# Designing a nanobody against 7,8-dihydroneopterin aldolase

Target, from an unclassified Bacillota bacterium: MDKIAINNISVFGYHGVLPSEQELGQEFQVSLVLGVDLSGLENDRLESVLDYRLAVDAVREIIQGSRCFLLETLAQRIARRLLSFPELQEVTVKVGKPHPPLPGVRGGVFVEIFRRQGEGLPCPEQLT

Starting nanobody: EVQLVESGGGTVQPGGSLRLSCEVSGTGFIILSMGWDRQAPGKQRELVATINYKDGTEYADSVKGRFAISRDKDKNTVYLEMNNLKPEDTAVYYCDVFYKDLIPGRGKESWGQGTQVTVSS

Predicted structure:
């Protein structure tokens, strides 16, 4: 699986469960690994490949958009949006708070998820 | 600037059907994907269904087999056919569009104002 990595997209947002997060906001940091098929590339044209700038724009729109409480929810929204691009076969989304309002946490708090085309939420039939 | 007009919500009995529509109007853009989210009282907004510019679709597991998303490319309109409705489907449904403006070519997202769907016995 060929991959495009986009690291450390920084976007200010208001997600979180704490009032200070919701009122004051904070920096969110997003890294993506986009699973694509580059084997058919026969020319140097933007139309032949995913325009990864649209992936960055999608992240920005989601972080600046409808607020949510959990990083897990935010990660899932980003993954589902990116998988709406027909060129993407799979995506890894790492999203987090590099400077969370948590005493003693110096490296930030991050959630990382992996999603594949046609693998949204678990199917109830597969769980039984 | 992109403008969204939603319609088709309402109140139905369990087992009933509704069809939501959302027309995207304006100039200077290309639609990349369209879809529907919903939010029930006290719950987080959740994805219901999406359709991309190559007609690839995705559904939440809770609605697979009951809901169908489709679009009319000529009208820039997305539809959600909701069949066998259950009380759990009661929520405000939001049309969602991700598009690329032609100048400067930036990807953007817009949401509708929401339409209420109520399934009551």
């Amino acid at each position: 699986m060929d991959k495009i990595a986009i690291n450390n997209i920084s976007v200010f947002g208001y997600h979180g469960v704490l009032p200070s997060e919701q009122e004051l906001g904070q920096e969110f940091q997003v890294s993506l690994v986009l699973g694509v098929d580059l084997s058919g590339l026969e020319n140097d044209r933007l139309e032949s490949v995913l325009d990864y700038r649209l992936a960055v724009d999608a992240v920005r729109e989601i972080i600046q958009g409808s607020r949510c409480f959990l990083l897990e929810t935010l990660a899932q929204r980003i993954a589902r949006r990116l998988l709406s691009f027909p060129e993407l076969q799979e995506v890894t989304v790492k999203v987090g708070k590099p400077h969370p309002p948590l005493p003693g946490v110096r490296g930030g708090v991050f959630v990382e998820i992996f999603r594949r085309q046609g693998e949204g939420l678990p199917c109830p039939e597969q769980l039984t | 600037e992109v403008q969204l007009v939603e319609s088709g919500g309402g109140t139905v009995q369990p087992g009933g059907s509704l069809r939501l529509s959302c027309e995207v109007s304006g100039t200077g853009f290309i639609i990349l994907s369209m879809g529907w989210d919903r939010q029930a009282p006290g719950k987080q907004r959740e994805l219901v269904a999406t359709i991309n510019y190559k007609d690839g679709t995705e559904y939440a597991d809770s609605v697979k087999g009951r809901f169908a998303i489709s679009r009319d490319k000529d009208k820039n309109t997305v539809y959600l056919e909701m069949n066998n409705l259950k009380p759990e489907d009661t929520a405000v449904y939001y049309c969602d569009v991700f598009y690329k403006d032609l100048i400067p070519g930036r990807g953007k997202e817009s949401w509708g104002q929401g339409t209420q769907v109520t399934v009551s016995s």

The site spans a helical surface of the target, including Leu54, Asp57, Glu61 and Arg81, and loop residues such as Phe85 and Pro86. Numbering is sequential along each chain, with no antibody scheme. All structures and rankings are computed, and none has been checked by experiment. Each mutant is compared with the parent sequence, the best design so far.

## 1. Gly107 to Leu

The nanobody's Gly107, in CDR3, hydrogen-bonds through its backbone to target Asp57. The swap brings a large predicted loss, with no reliable pose. Leucine may crowd the helix or prevent a backbone shape that glycine allows.

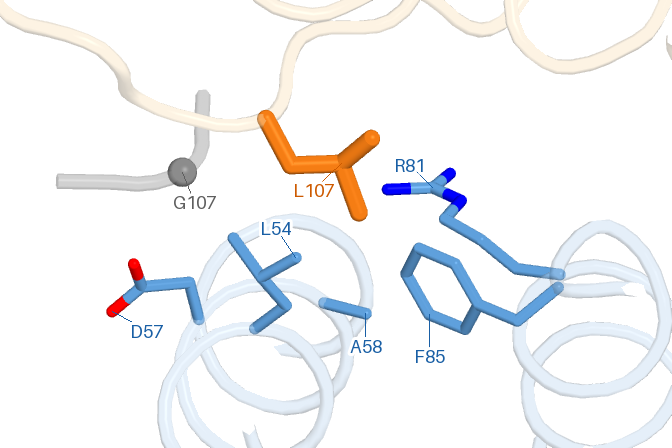
Gly107 to Leu near Leu54, Asp57 and Ala58, with the old residue gray, the new side chain orange and target residues blue. Here and below, any dashes link polar atoms that lie close in one sampled model; the text follows the consensus of the predictions, so the two can differ.

## 2. Asn52 to His, Asp96 to Ala, Gly107 to Val, Lys108 to Tyr

In CDR2, Asn52 hydrogen-bonds to the target's Ser84 backbone and lies against Pro86. In CDR3, Asp96 forms a salt bridge with target Arg81, Gly107 bonds to Asp57, and Lys108 grazes Glu61. This mutant ranks far worse and cannot be placed confidently. Losing the salt bridge or the glycine could each contribute.

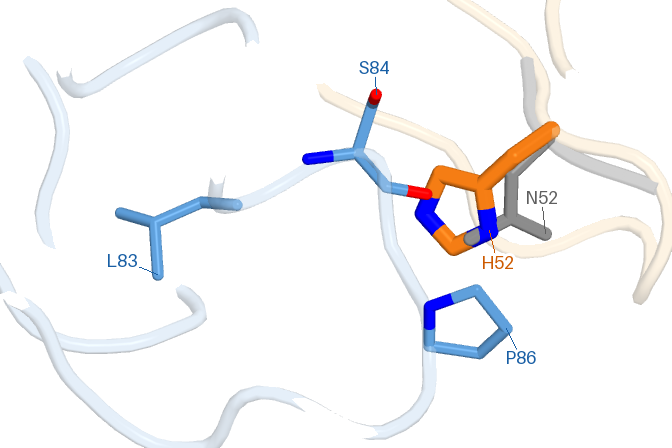
Asn52 to His near target Leu83, Ser84 and Pro86, overlaid on the parent's pose.

## 3. Ser33 to Thr, Glu58 to Gln, Phe98 to Glu, Arg106 to Asn

Ser33 (CDR1) hydrogen-bonds to target Arg81, and Glu58 (CDR2) to the Gly118 backbone. In CDR3, Phe98 rests on target Ala58, Arg81 and Phe85, while Arg106 sits near the like-charged Arg60. The predicted loss is large, and the pose uncertain. A charge in Phe98's largely nonpolar seat is one plausible cause.

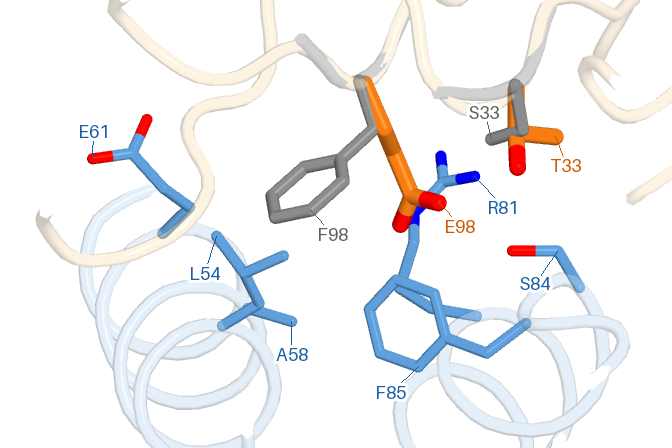
Phe98 to Glu and Ser33 to Thr near target Ala58, Arg81 and Phe85, overlaid on the parent's pose.

## 4. Tyr53 to Arg, Glu58 to Lys, Gly107 to Tyr, Glu109 to Asp

Tyr53 (CDR2) leans on target Pro86 and hydrogen-bonds to Glu87. Glu58 and Gly107 bond to target Gly118 and Asp57. Glu109 (CDR3) lies against target Glu61, bonds to it through the backbone, and pairs with Arg81. The mutant ranks far worse, without a dependable pose. Replacing Gly107 might be enough to explain this.

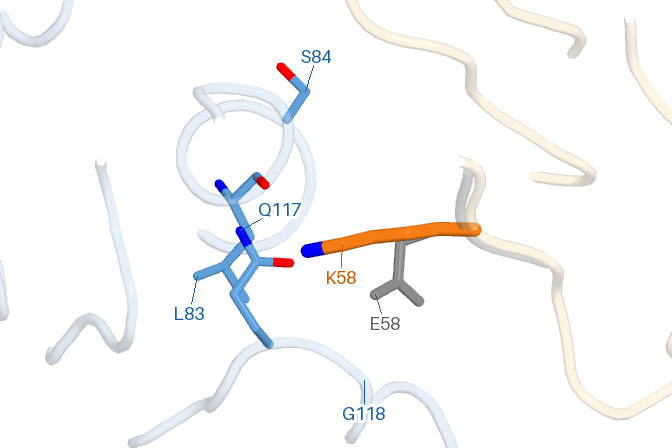
Glu58 to Lys near target Ser84, Gln117 and Gly118, overlaid on the parent's pose.

## 5. Leu102 to Phe

Leu102, in CDR3, has no lasting contact with the target. The ranking hardly moves, and the parent sequence stays. Phe102 also makes no stable contact, which probably explains the tolerance. Elsewhere, framework Gln44 meets target Phe69 and Arg45 gains a backbone hydrogen bond to Arg77, without evident benefit.

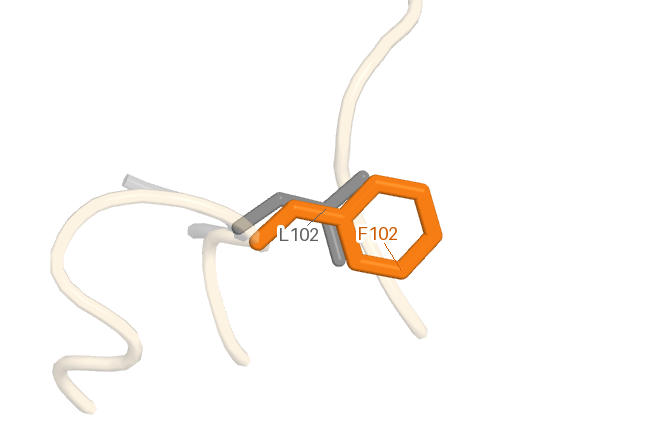
Leu102 to Phe, with no target residue close enough to draw.

## 6. Asn52 to Val, Phe98 to Tyr, Arg106 to Asn, Lys108 to Asn

Asn52 holds target Ser84 and Pro86, and Phe98 covers Ala58, Arg81 and Phe85. Arg106 is near target Arg60, and Lys108 brushes Glu61. A large predicted loss follows, with no convincing pose. Valine cannot make asparagine's side-chain hydrogen bond, and tyrosine's hydroxyl may fit poorly, but neither is tested alone.

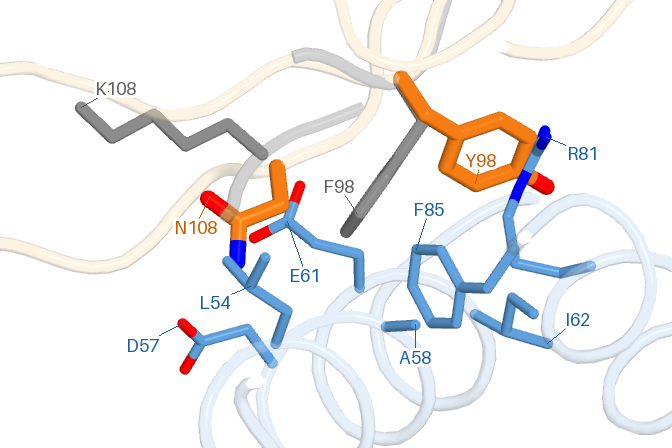
Phe98 to Tyr and Lys108 to Asn near target Ala58, Glu61 and Phe85, overlaid on the parent's pose.

## 7. Glu109 to Lys

Glu109 contacts target Glu61 and forms a salt bridge with Arg81. Reversing its charge ranks far worse and leaves the pose unresolved. Repulsion between lysine and Arg81 is a likely reason.

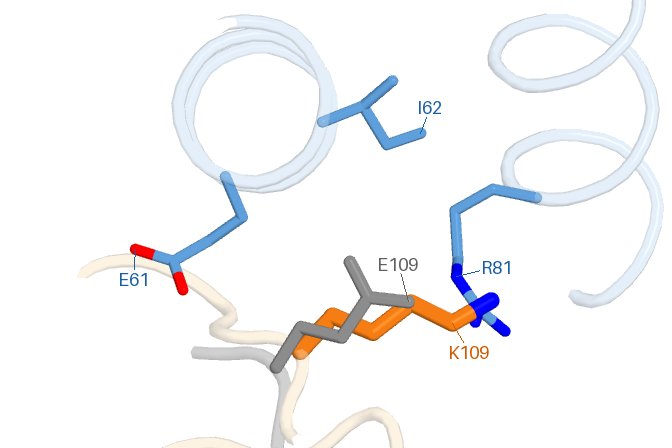
Glu109 to Lys near target Glu61, Ile62 and Arg81, overlaid on the parent's pose.

## 8. Glu58 to Ile

Glu58 hydrogen-bonds to the backbone of target Gly118. The swap gives a predicted gain, and this mutant becomes the parent sequence. Ile58 nestles against target Leu83, suggesting that nonpolar contact is worth more here than the hydrogen bond.

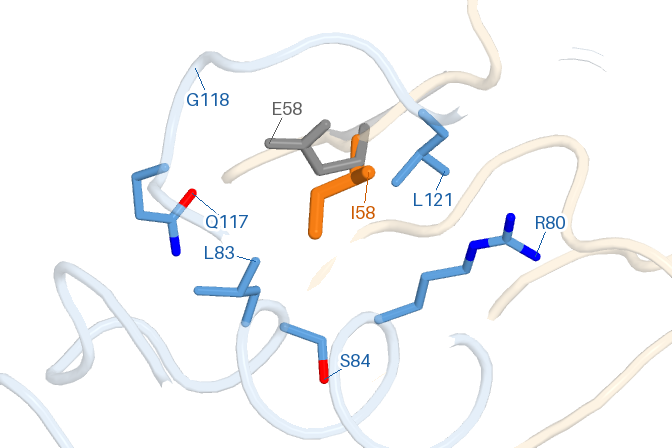
Glu58 to Ile near target Leu83, Ser84 and Gly118.

## 9. Leu32 to Lys, Phe98 to Leu, Arg106 to Glu, Gly107 to Asp

Leu32 (CDR1) rests on target Leu54, and Phe98 on Ala58, Arg81 and Phe85. Arg106 neighbors target Arg60, and Gly107 bonds to Asp57. The combination ranks far worse, and no trustworthy pose emerges. Any attraction between Glu106 and Arg60 may be outweighed by weaker nonpolar packing or by placing an acid beside Asp57.

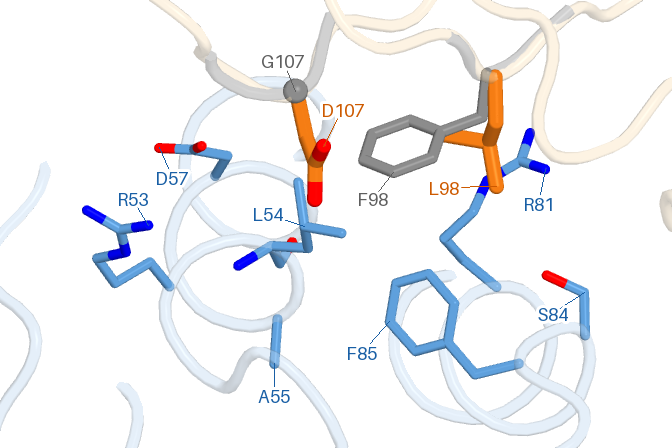
Phe98 to Leu and Gly107 to Asp near target Leu54, Asp57 and Phe85, overlaid on the parent's pose.

## 10. Asn52 to Phe, Tyr59 to Gln, Arg106 to Pro, Lys108 to Arg

Asn52 engages target Ser84 and Pro86, and Arg106 lies near Arg60. Tyr59 (CDR2) and Lys108 just reach target Leu121 and Glu61, respectively. The result is a predicted loss, in a different pose. Phe52 now meets target Leu83, Ser84 and Gln117, Pro106 skims Leu54 and Phe85, and Gln59 and Arg108 make no lasting contact. Losing Asn52's hydrogen bond may help shift the nanobody.

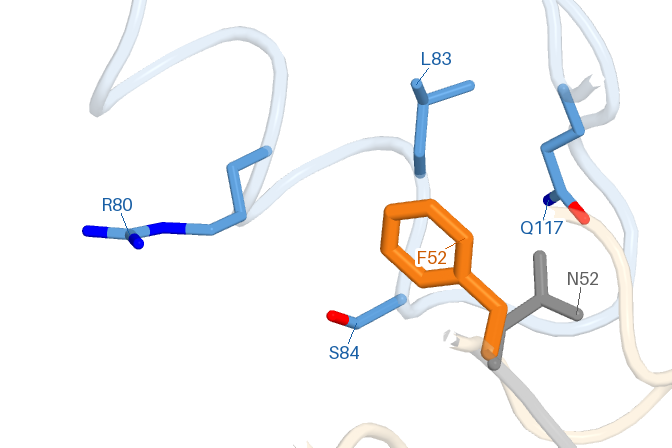
Asn52 to Phe near target Leu83, Ser84 and Gln117, with the parent overlaid on the new pose.

## 11. Glu109 to Asp

Glu109 touches target Glu61 and pairs with Arg81. Shortening it leaves the ranking about level, so the parent sequence is kept. Asp109 preserves those contacts, which probably explains the tie, although its charge lies near that of Glu61 and Ser33 loses its bond to Arg81.

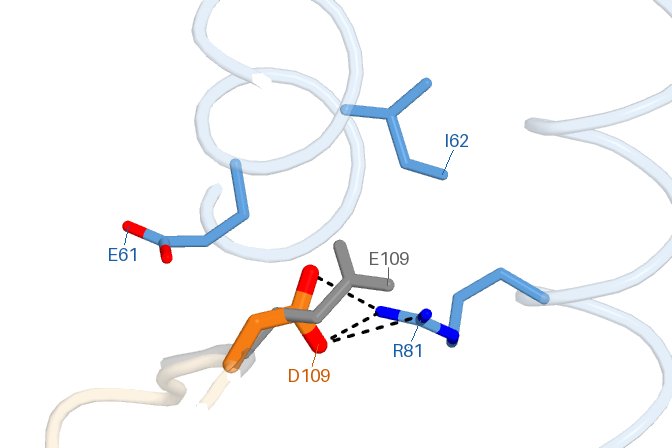
Glu109 to Asp near target Glu61, Ile62 and Arg81.

## 12. Asn52 to Met, Ile58 to Gln, Phe98 to Met, Arg106 to Tyr

Asn52 contacts target Ser84 and Pro86, Ile58 contacts Leu83, and Phe98 contacts Ala58, Arg81 and Phe85. Arg106 is close to target Arg60. This set ranks far worse, with no credible pose. Giving up a hydrogen-bonding amide, a nonpolar contact and an aromatic ring together may be too costly.

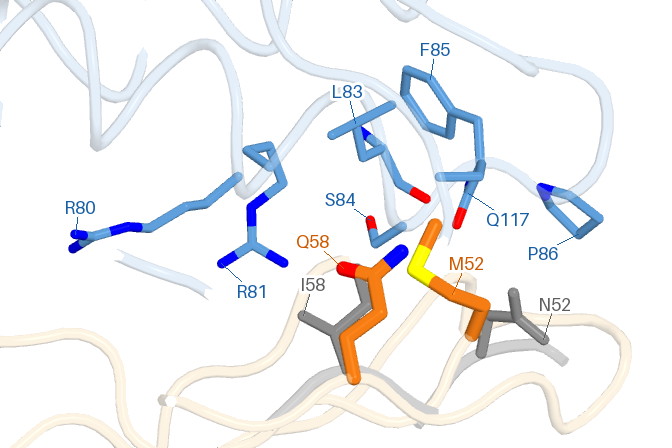
Ile58 to Gln and Asn52 to Met near target Leu83, Ser84 and Pro86, overlaid on the parent's pose.

## 13. Leu32 to Asn, Ser33 to Asn, Tyr53 to Lys, Ile58 to Asn

Leu32 and Ile58 lie against target Leu54 and Leu83. Ser33 bonds to target Arg81, and Tyr53 engages Pro86 and Glu87. The predicted loss is large, and the placement unreliable. The more polar replacements probably cover the target's leucines and proline poorly.

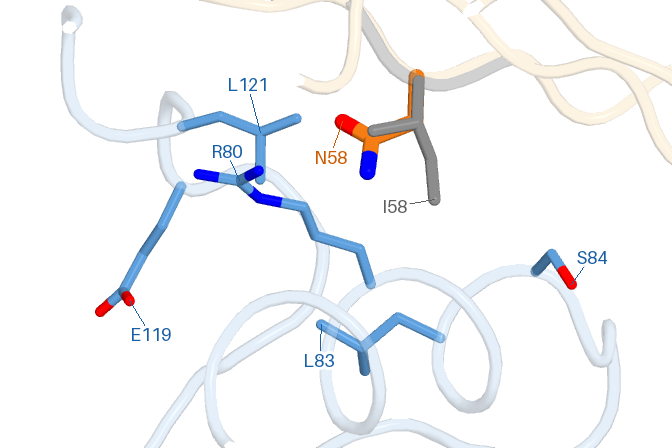
Ile58 to Asn near target Arg80, Leu83 and Ser84, overlaid on the parent's pose.

## 14. Glu109 to Leu

Glu109 has its contacts with target Glu61 and its salt bridge with Arg81. The mutant ranks better and takes over as the parent sequence. Leu109 keeps the packing and backbone bond with Glu61 but gives up the bridge. Ile58 gains contact with target Ser84, while Phe98 loses contact with Arg81. A neutral side chain may suit this spot because it repels neither Glu61 nor Arg81.

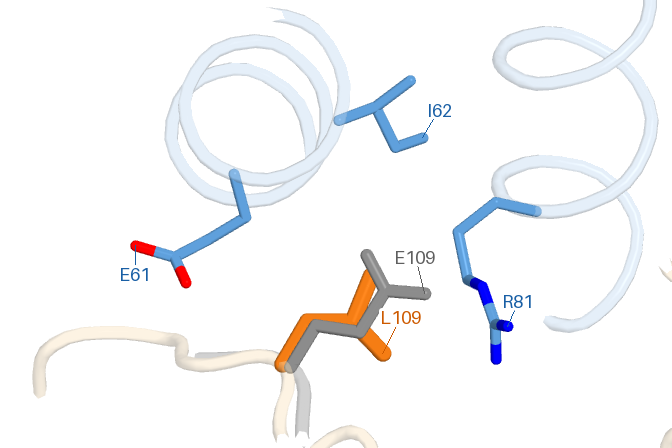
Glu109 to Leu near target Glu61, Ile62 and Arg81.

## 15. Ile30 to Arg, Ile58 to Trp, Tyr59 to Gly, Lys100 to Leu

Ile30 (CDR1) has no stable contact, and Ile58 rests on target Leu83 and Ser84. Tyr59 grazes target Leu121, and Lys100 (CDR3) grazes Leu54. Together the swaps yield a predicted gain, and all are kept. Trp58 lies against target Arg80, while the other swapped positions engage as little as before. Ser33 gains a hydrogen bond to target Ser84, and framework Ile69 and Ser70 reach Leu121 and Pro124. This broader contact may explain the gain, though no single swap can be credited.

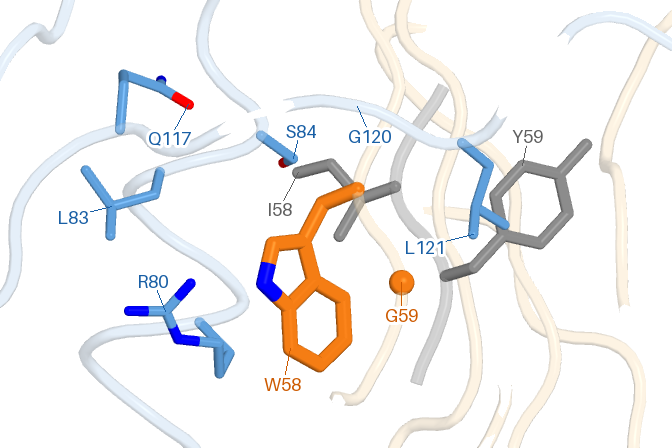
Ile58 to Trp and Tyr59 to Gly near target Arg80, Leu83 and Leu121.

## What the predictions favor

Mutant 15 is the best overall, ranking far better than the start with a confidently predicted interface. It carries Arg30, Trp58, Gly59, Leu100 and Leu109.

Its sequence: EVQLVESGGGTVQPGGSLRLSCEVSGTGFRILSMGWDRQAPGKQRELVATINYKDGTWGADSVKGRFAISRDKDKNTVYLEMNNLKPEDTAVYYCDVFYLDLIPGRGKLSWGQGTQVTVSS

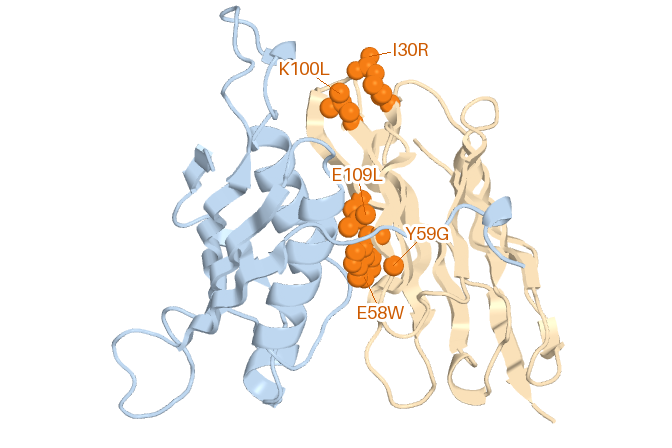
The final complex, with the target pale blue, the nanobody pale orange and side chains that differ from the start as orange spheres.

The predictions favor nonpolar cover from the nanobody's Leu32 on target Leu54, Phe98 on Ala58 and Phe85, and Tyr53 on Pro86. Polar support comes from Asp96 and Ser33 at target Arg81, Asn52 at the Ser84 backbone, and Tyr53 at Glu87. These nanobody residues change only in groups, so their individual importance is inferred.

Single swaps give firmer guidance. The predictions favor glycine at nanobody position 107 beside target Asp57, a hydrophobic side chain at 58 near Arg80 and Leu83, and leucine over an acid at 109 against Glu61. They disfavor bulk at 107 and lysine at 109. Grouped swaps also caution against replacing Asn52 or Phe98, or making the nonpolar contacts polar.